The target is a nucleotidyltransferase domain-containing protein from unclassified Candidatus Bathyarchaeota.

Target sequence: MGVWRKSFYRARCTMLVKVFRMDKMELRELHRFFKGEEPIVVAYLFGSVAKGAVGGLSDVDVAVLLSKGYDLTLDYRLYLIDKLTEIIGKETDVVMLNEVSPLLRYEVIKCGKVLYCRDECERVAFEERTLDEYLDMGRIEKEYLRCLLQKES

Starting minibinder: SYRAQMDELRPLYRDAKPDAPDTERHRWLIAYIDRLFNRLEAAIAEPNPDEDRVRDLLAEIAELEKELAN

This is the structural model for those sequences.
């Protein structure tokens, strides 16, 4: 089970380490903001993969996970973008983890930093589900390659 | 050309109706679209523009402009 290679995402994680530094006042204000946003279970700070050699879409990327029972709306995403940009003082983009690909979810939990967590048990459960989904996709790809290599030998 | 496609979209976003029904939502949409146009213009101006990035920006702007029309 532990022999699966994650080199593809490891290389991208190395590039994502270029995270701007926030002072303690900004972090406290972010915590206060997230605490008031009942739908948000956990928020991560992460770097954009698209920021490699070409440049990024924003200076800061924040990923949020909403609790079940709350609607994933464009209006809420735009609201978060507006408020977080104001608090951080830099252009900020927001990713809703509930509706992104398993690959992006894995990248966020692997390379990102937790900015806020309302419910540690729910965060751990989310991260475990994300890892399981990622490994299942890798298992499928590995099984396919194994079948191809058996045909050649 | 990408410049032509960008110029075609810009008037739609700038022709905001005089009686915008939700000033806060409308303001958020306009502000975000404006940021995307700035990024698009910078991406097109690069010596070797990334076609996938430019195409994605154009598509996102077009989708957000539909929200303004709603």
């Amino acid at each position: 089970m532990g022999v699966w290679r994650k080199s593809f995402y490891r290389a991208r994680c190395t590039m994502l380490v270029k995270v701007f530094r926030m002072d303690k006042m900004e972090l406290r204000e972010l915590h206060r903001f997230f605490k008031g946003e009942e739908p948000i279970v956990v928020a991560y700070l992460f770097g954009s993969v698209a920021k490699g050699a070409v440049g990024g879409l924003s200076d800061v990327d924040v990923a949020v996970l909403l609790s079940k029972g709350y609607d994933l709306t464009l209006d809420y995403r735009l609201y978060l973008i507006d408020k977080l940009t104001e608090i951080i003082g830099k252009e900020t983009d927001v990713v809703m983890l509930n509706e992104v690909s398993p690959l992006l979810r894995y990248e966020v939990i692997k390379c990102g930093k937790v900015l806020y967590c309302r419910d540690e048990c729910e965060r751990v459960a989310f991260e475990e589900r994300t890892l399981d989904e990622y490994l299942d996709m890798g298992r499928i790809e590995k099984e396919y390659l194994r079948c191809l290599l058996q045909k050649e030998s | 050309s990408y410049r032509a496609q960008m110029d075609e979209l810009r008037p739609l976003y700038r022709d905001a109706k005089p009686d915008a029904p939700d000033t806060e939502r409308h303001r958020w949409l306009i502000a975000y679209i404006d940021r995307l146009f700035n990024r698009l213009e910078a991406a097109i101006a690069e010596p070797n523009p990334d076609e996938d990035r430019v195409r994605d920006l154009l598509a996102e702007i077009a989708e957000l402009e539909k929200e303004l029309a709603n």

Every structure and every effect on binding described here comes from computational prediction, not from measurement.

Briefly, what does mutating the binder's glutamate 60 to arginine do to binding? It is predicted to impair it. The mutation reverses a charge on helix 3, but neither the starting binder nor the variant is placed reliably on the target, so no contact explains the decline. The starting design remains the parent sequence, the best so far, on which the next step builds.

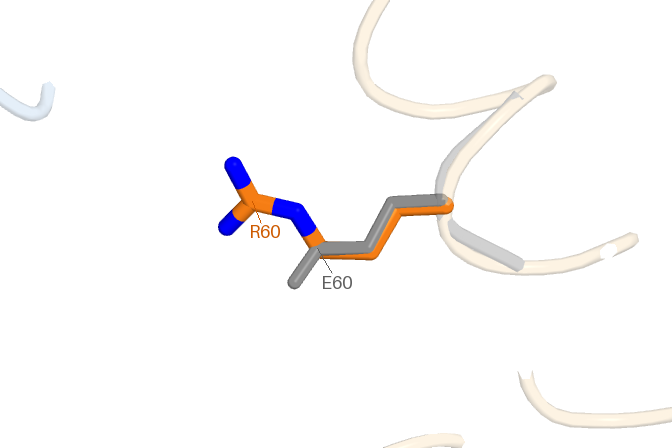
Glutamate 60 to arginine, with the old binder overlaid on the new pose, the old side chain gray and the new one orange; target residues, blue in close-ups, are too distant to appear. Throughout, dashed lines are the polar contacts of just the one model drawn; some don't hold up in repeat predictions, and the text doesn't count them.

Does mutating tyrosine 32 to glycine and glutamate 67 to aspartate disrupt the binder's association with the target? Yes, the predicted association is weaker. Helix 2 loses an aromatic ring, and an acidic side chain on helix 3 gets shorter. Glycine may loosen its helix, but there is still no dependable complex in which to check. Both mutations are dropped.

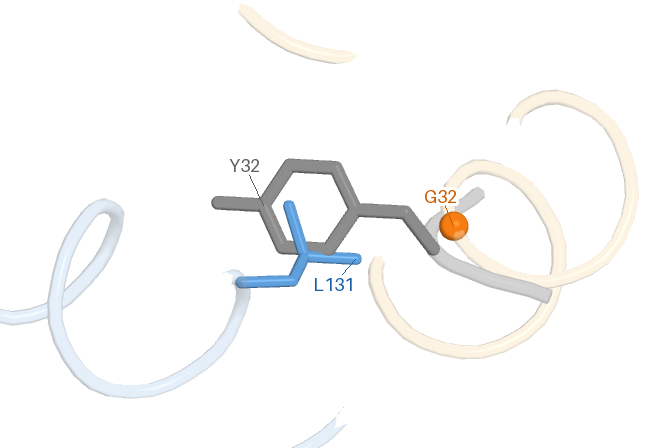
Tyrosine 32 to glycine near the target's Leu131, with the old binder overlaid on the new pose.

Can you explain what mutating tryptophan 28 to arginine and arginine 53 to lysine does to binding? It greatly enhances predicted binding, and the binder now takes a well-defined position. On helix 2, Arg28 lies against the target's Leu78, Tyr79 and Asp82 and forms a salt bridge with that aspartate, although the target's like-charged Lys83 is close. On helix 3, Lys53 touches the target's Gly56.

Arginine plausibly suits this patch because its long stem can cover hydrophobic residues while its tip pairs with an acid, a charge pairing that tryptophan cannot offer. The mutations arrive together, however, so neither earns the credit alone. Both enter the parent sequence.

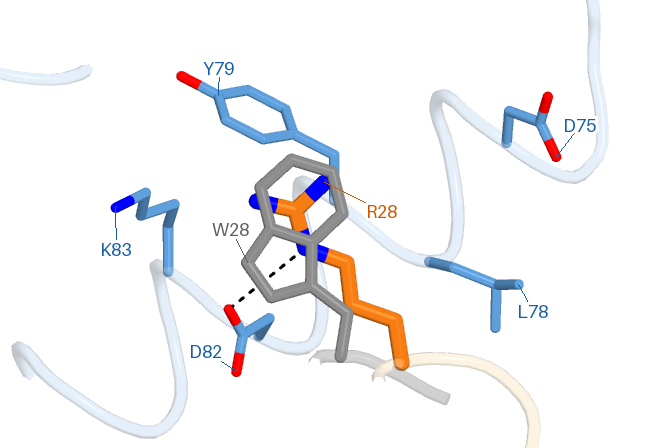
Tryptophan 28 to arginine, with the target's Asp75, Leu78, Tyr79, Asp82 and Lys83.

How does mutating arginine 25 to glutamine change affinity for the target? It is expected to lower it. Arg25, on helix 2, forms a salt bridge with the target's Asp75. Glutamine still touches that residue but has no charge to pair with it, which probably accounts for part of the loss. The binder also shifts, so that its Arg35 loses a hydrogen bond to the backbone of the target's Thr92 and its Arg39 no longer rests against the target's Leu57. Arg25 stays.

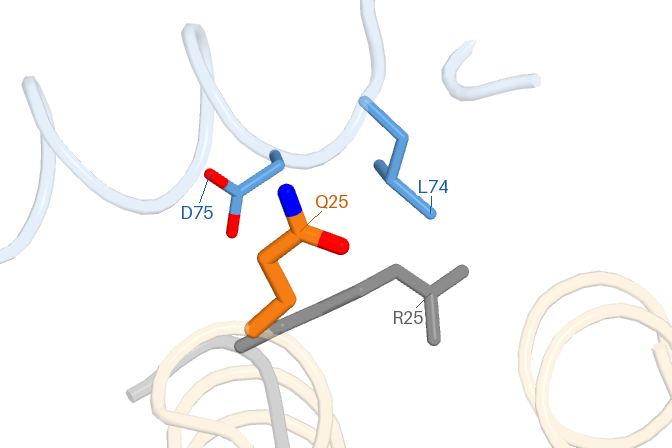
Arginine 25 to glutamine, beside the target's Leu74 and Asp75.

In short, what does mutating leucine 29 to lysine mean for binding? It impairs it in the prediction. Leu29, on helix 2, sits against the target's Leu78. Lysine keeps that contact and adds a salt bridge to the target's Asp75, while the binder's Glu67 loses touch with the target's Leu74. A new salt bridge need not be a net gain: here it may fail to repay the cost of putting a charge against a hydrophobic surface. Leu29 is retained.

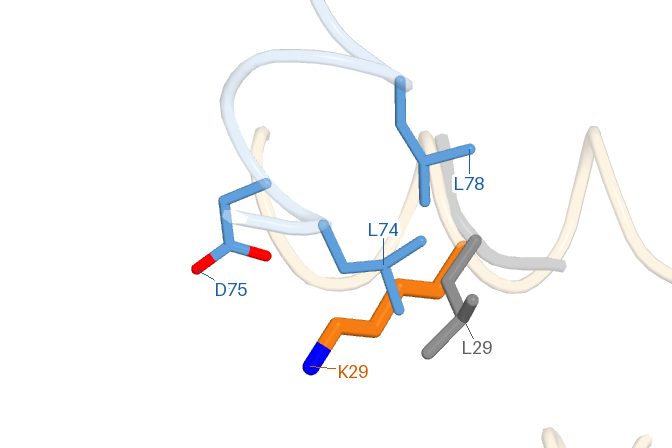
Leucine 29 to lysine, with the target's Leu74, Asp75 and Leu78.

Does mutating arginine 39 to asparagine disrupt association with the target? No, the computed association is essentially unaffected. Arg39, on helix 2, hydrogen-bonds to the target's backbone at Gly56 and Leu57, lies along Leu57 and Ser58, and forms a salt bridge with Glu91. The shorter asparagine only grazes Leu57 and Glu91. The contacts do not explain why losing so much costs so little. With no clear gain, the parent sequence keeps Arg39.

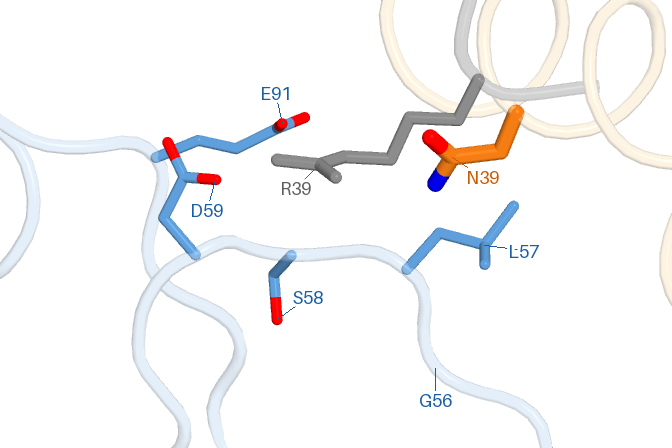
Arginine 39 to asparagine, with the target's Gly56 through Asp59 and Glu91.

What does mutating tyrosine 32 to phenylalanine and glutamate 60 to arginine do to binding, and why? It severely impairs predicted binding. In the parent sequence, Tyr32 nestles against the target's Leu78 and Ile81 and hydrogen-bonds to Arg77 and Asp93, while the binder's Glu60 forms a salt bridge with that same Arg77. Phenylalanine lacks tyrosine's hydroxyl, arginine reverses the glutamate's charge, and the variant has no reliable placement. Either change could be responsible on this evidence, and neither is kept.

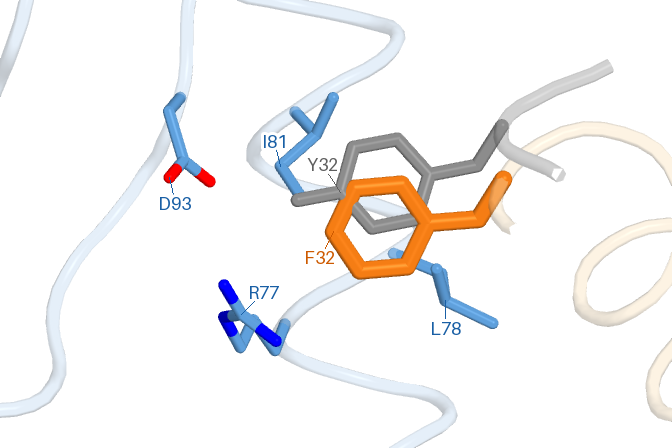
Tyrosine 32 to phenylalanine, among the target's Arg77, Leu78, Ile81 and Asp93.

How does affinity respond to mutating arginine 35 to valine and lysine 53 to aspartate? It is expected to fall sharply. Arg35, on helix 2, hydrogen-bonds to the target's Thr85 and the backbone of Thr92 and leans on Glu91, while the binder's Lys53 meets the target's Gly56. The variant no longer docks convincingly. Valine is short and a poor helix former, and aspartate may be unwelcome near a target loop that carries Asp59, but the effects cannot be separated. The parent sequence stands.

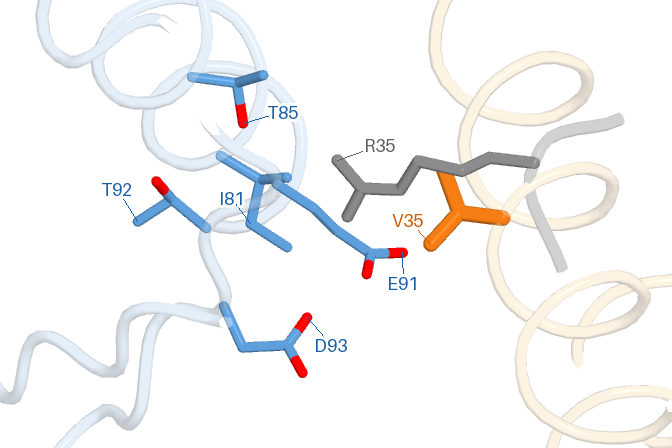
Arginine 35 to valine, with the target's Ile81, Thr85, Glu91, Thr92 and Asp93.

Briefly, what does mutating aspartate 52 to leucine do to binding? It has no appreciable predicted effect. Neither side chain at this helix 3 position makes a lasting contact with the target, which is presumably why trading a charge for a hydrophobic group matters so little. The mutation is not carried forward.

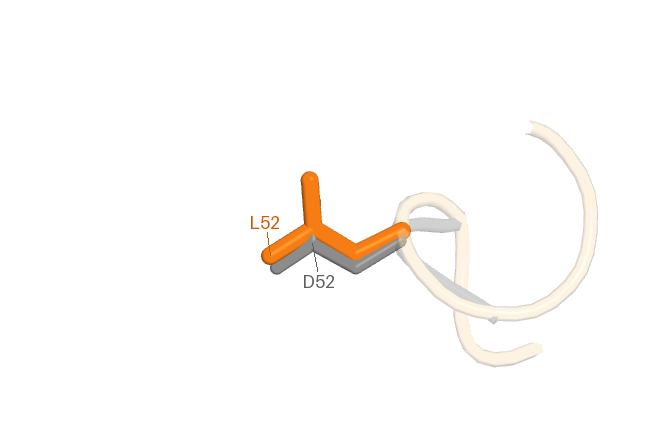
Aspartate 52 to leucine, with the old binder overlaid on the new pose and no target residue near enough to draw.

Does mutating glutamate 60 to isoleucine disrupt the binder's association with the target? Yes, the modelled association is badly disrupted. Isoleucine cannot replace the salt bridge from Glu60 to the target's Arg77, and the binder's position becomes uncertain. Because this mutation comes alone, it shows that position 60 matters to the prediction, probably because a hydrophobic side chain leaves the charged target surface opposite without a partner. Isoleucine is discarded.

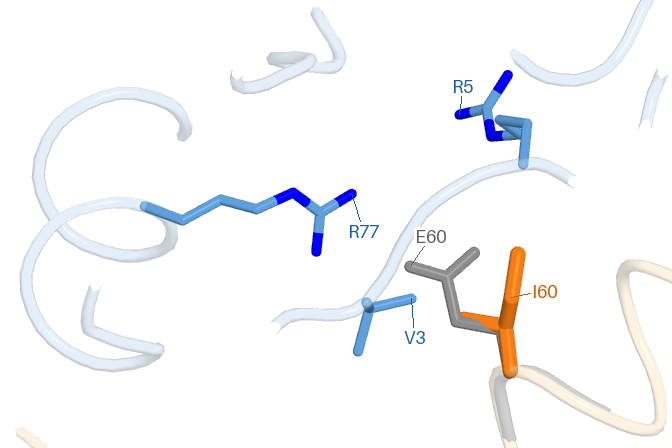
Glutamate 60 to isoleucine, overlaid on the parent's pose, with the target's Val3, Arg5 and Arg77.

Can you explain the effect on binding of mutating tyrosine 32 to glutamate and arginine 39 to glutamine? Predicted binding is much weaker, and no trustworthy complex emerges. Glutamate removes the ring that covers the target's Leu78 and Ile81, and glutamine gives up the charge that pairs with the target's Glu91. Since position 39 tolerates asparagine, suspicion falls mainly on the loss of Tyr32, though this step does not isolate it. Neither mutation is adopted.

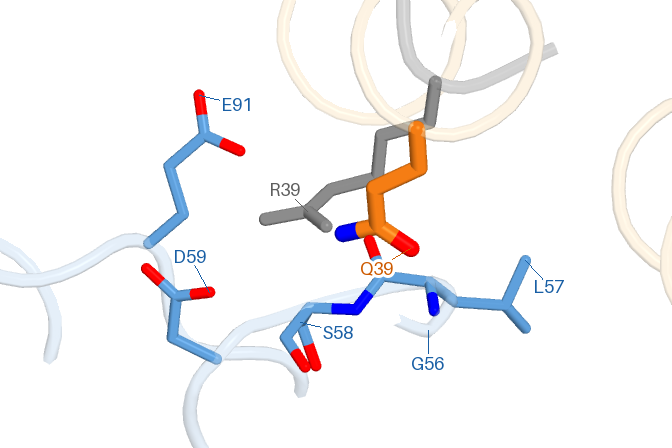
Arginine 39 to glutamine, overlaid on the parent's pose, with the target's Gly56 through Asp59 and Glu91.

How does mutating tyrosine 32 to methionine and lysine 53 to serine change affinity? It is predicted to lower it greatly, leaving the binder without a clear placement. Methionine is hydrophobic but cannot reproduce tyrosine's hydrogen bonds to the target's Arg77 and Asp93, and serine may be too short to reach the target's Gly56. The result fits a need for both ring and hydroxyl at position 32, although the serine could contribute. The parent sequence is unchanged.

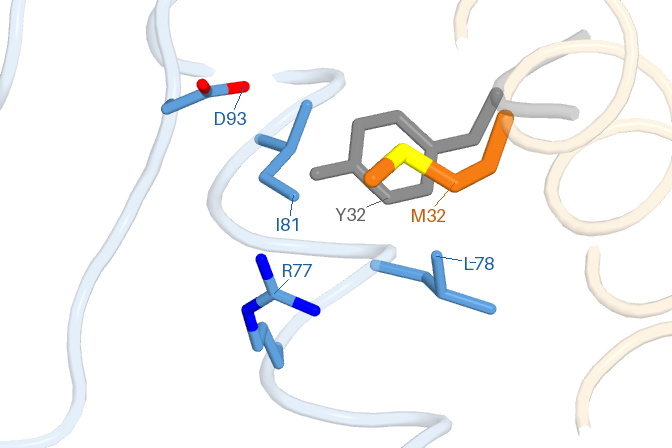
Tyrosine 32 to methionine, among the target's Arg77, Leu78, Ile81 and Asp93.

In short, what does mutating arginine 35 to leucine and glutamate 60 to arginine mean for binding? It is predicted to improve it. Leu35 gives up arginine's hydrogen bonds and rests against the target's Glu91 and Thr92. Arg60 trades the salt bridge with the target's Arg77 for one with Asp93, despite staying near the positive charge of Arg77. The binder shifts as well: its Tyr32 now presses on the target's Asp93, its Asn38 hydrogen-bonds to the target's Glu91, and its Arg39 moves from the target's Leu57 to Asp59.

Arg60 appears in two earlier steps that fare worse, so its value seems to depend on its surroundings. The gain may come from the whole rearranged interface, and both mutations join the parent sequence.

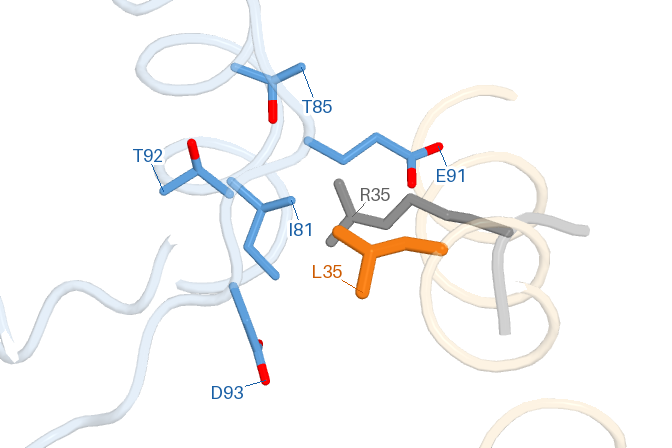
Arginine 35 to leucine, with the target's Ile81, Thr85, Glu91, Thr92 and Asp93.

Does mutating arginine 27 to glutamate and glutamate 67 to glutamine disrupt association? Yes, the predicted disruption is severe, and the binder has no settled position. Arg27, on helix 2, forms a salt bridge with the target's Asp82, so glutamate there would turn attraction into repulsion. Glu67 touches the target's Leu74, which the similarly sized glutamine could plausibly do too. The charge reversal is thus the likelier cause, though it is not tested alone. Both mutations are dropped.

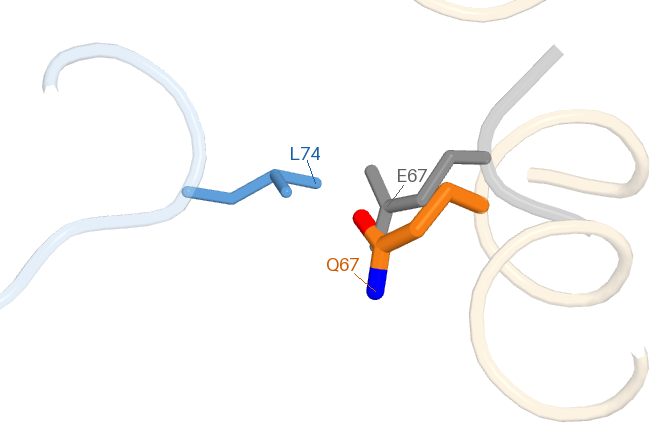
Glutamate 67 to glutamine, beside the target's Leu74.

What does mutating proline 18 to alanine do to binding, and why? It enhances predicted binding. Neither residue at this helix 1 position keeps up any contact with the target, so the contacts offer no explanation. Alanine restores a backbone amide hydrogen and removes proline's constraint, which might help the binder's own fold. Ala18 becomes part of the parent sequence.

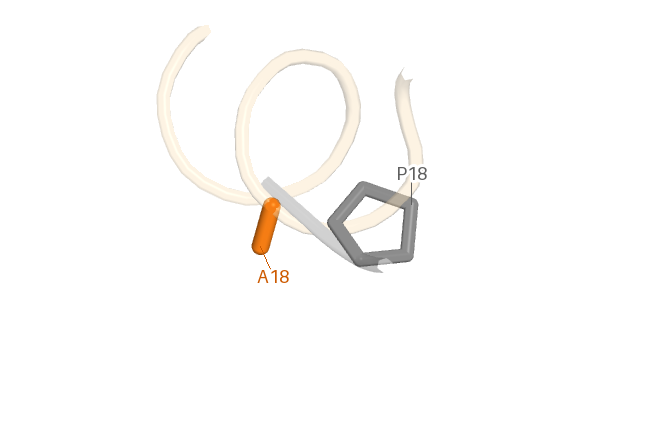
Proline 18 to alanine, with no target residue near enough to draw.

How does mutating arginine 25 to asparagine and arginine 28 to aspartate change affinity for the target? It is expected to lower it drastically. These arginines pair with the target's Asp75 and Asp82 respectively, and Arg28 also covers the target's Leu78 and Tyr79. The variant, which cannot be placed with confidence, has shorter side chains and an acid where Asp82 had a positive partner. That stretch of target helix appears to call for positive charge, and both arginines stay.

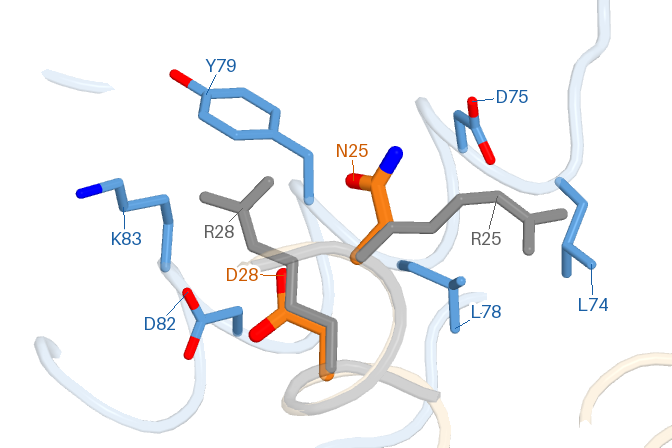
Arginine 28 to aspartate and arginine 25 to asparagine, overlaid on the parent's pose, with target residues including Asp75, Leu78, Tyr79 and Asp82.

Briefly, what does mutating leucine 29 to arginine and arginine 60 to glutamate do to binding? It impairs it heavily in the prediction, and no dependable complex remains. Arginine brings a charge to the spot where Leu29 meets the target's Leu78, echoing the earlier lysine. Glutamate cannot keep Arg60's salt bridge with the target's Asp93, although it serves in an earlier parent sequence alongside Arg35. Either mutation or both may be at fault, and neither is kept.

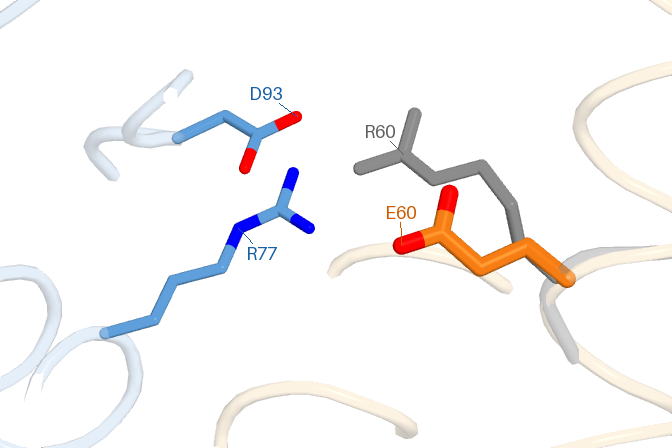
Arginine 60 to glutamate, overlaid on the parent's pose, with the target's Arg77 and Asp93.

Does mutating leucine 29 to methionine and leucine 35 to lysine disrupt association with the target? Yes, the computed association is far weaker. Leu29 sits against the target's Leu78, and Leu35 against the target's Glu91 and Thr92. With both replaced by more flexible side chains, the binder finds no convincing position. Methionine is a mild substitution and lysine might have paired with Glu91, so the contacts do not readily explain so large a loss. Both leucines remain.

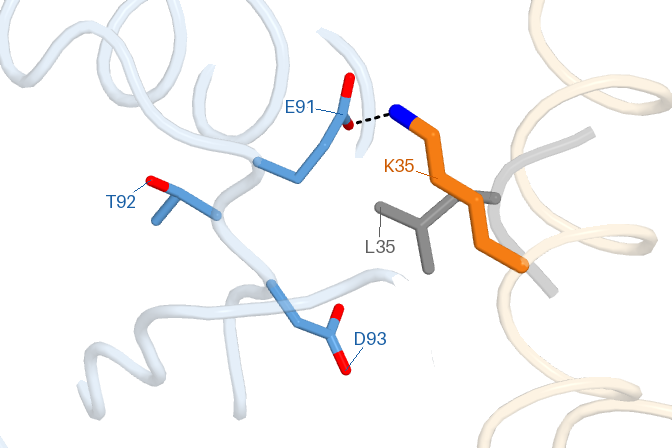
Leucine 35 to lysine, with the target's Glu91, Thr92 and Asp93.

The best design overall, predicted to bind far better than the starting one, carries proline 18 to alanine, tryptophan 28 to arginine, arginine 35 to leucine, arginine 53 to lysine and glutamate 60 to arginine.

Final sequence: SYRAQMDELRPLYRDAKADAPDTERHRRLIAYIDLLFNRLEAAIAEPNPDEDKVRDLLARIAELEKELAN

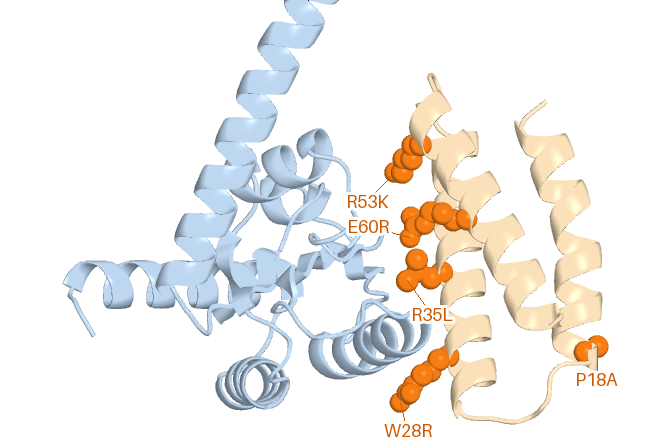
The whole final complex, with the target pale blue, the binder pale orange and the side chains that differ from the start as orange spheres.

Against this target, the predictions favor a binder whose helix 2 covers the hydrophobic patch around the target's Leu78 and Ile81 and offers positive charges to the acids beside it. That means arginine at binder positions 25 and 28, facing the target's Asp75 and Asp82, and leucine at 29. Tyrosine at 32 supplies a ring for the patch and hydrogen bonds to the target's Arg77 and Asp93, though it is never mutated alone.

The predictions also favor the binder's Leu35 together with Arg60, meeting the target's strand from Glu91 to Asp93. The binder's Asn38, Arg39 and Lys53 add polar contacts with the target's acids, although Arg39 is replaceable in the earlier arrangement, and its Leu64 and Glu67 cover the target's Leu74. Away from the interface, alanine is preferred to proline at 18.

Single mutations argue against glutamine at 25, lysine at 29 and isoleucine at 60. With less certainty about the cause, paired mutations suggest avoiding acids at 27 or 28, valine or lysine at 35, short polar side chains at 53, and the loss of tyrosine at 32.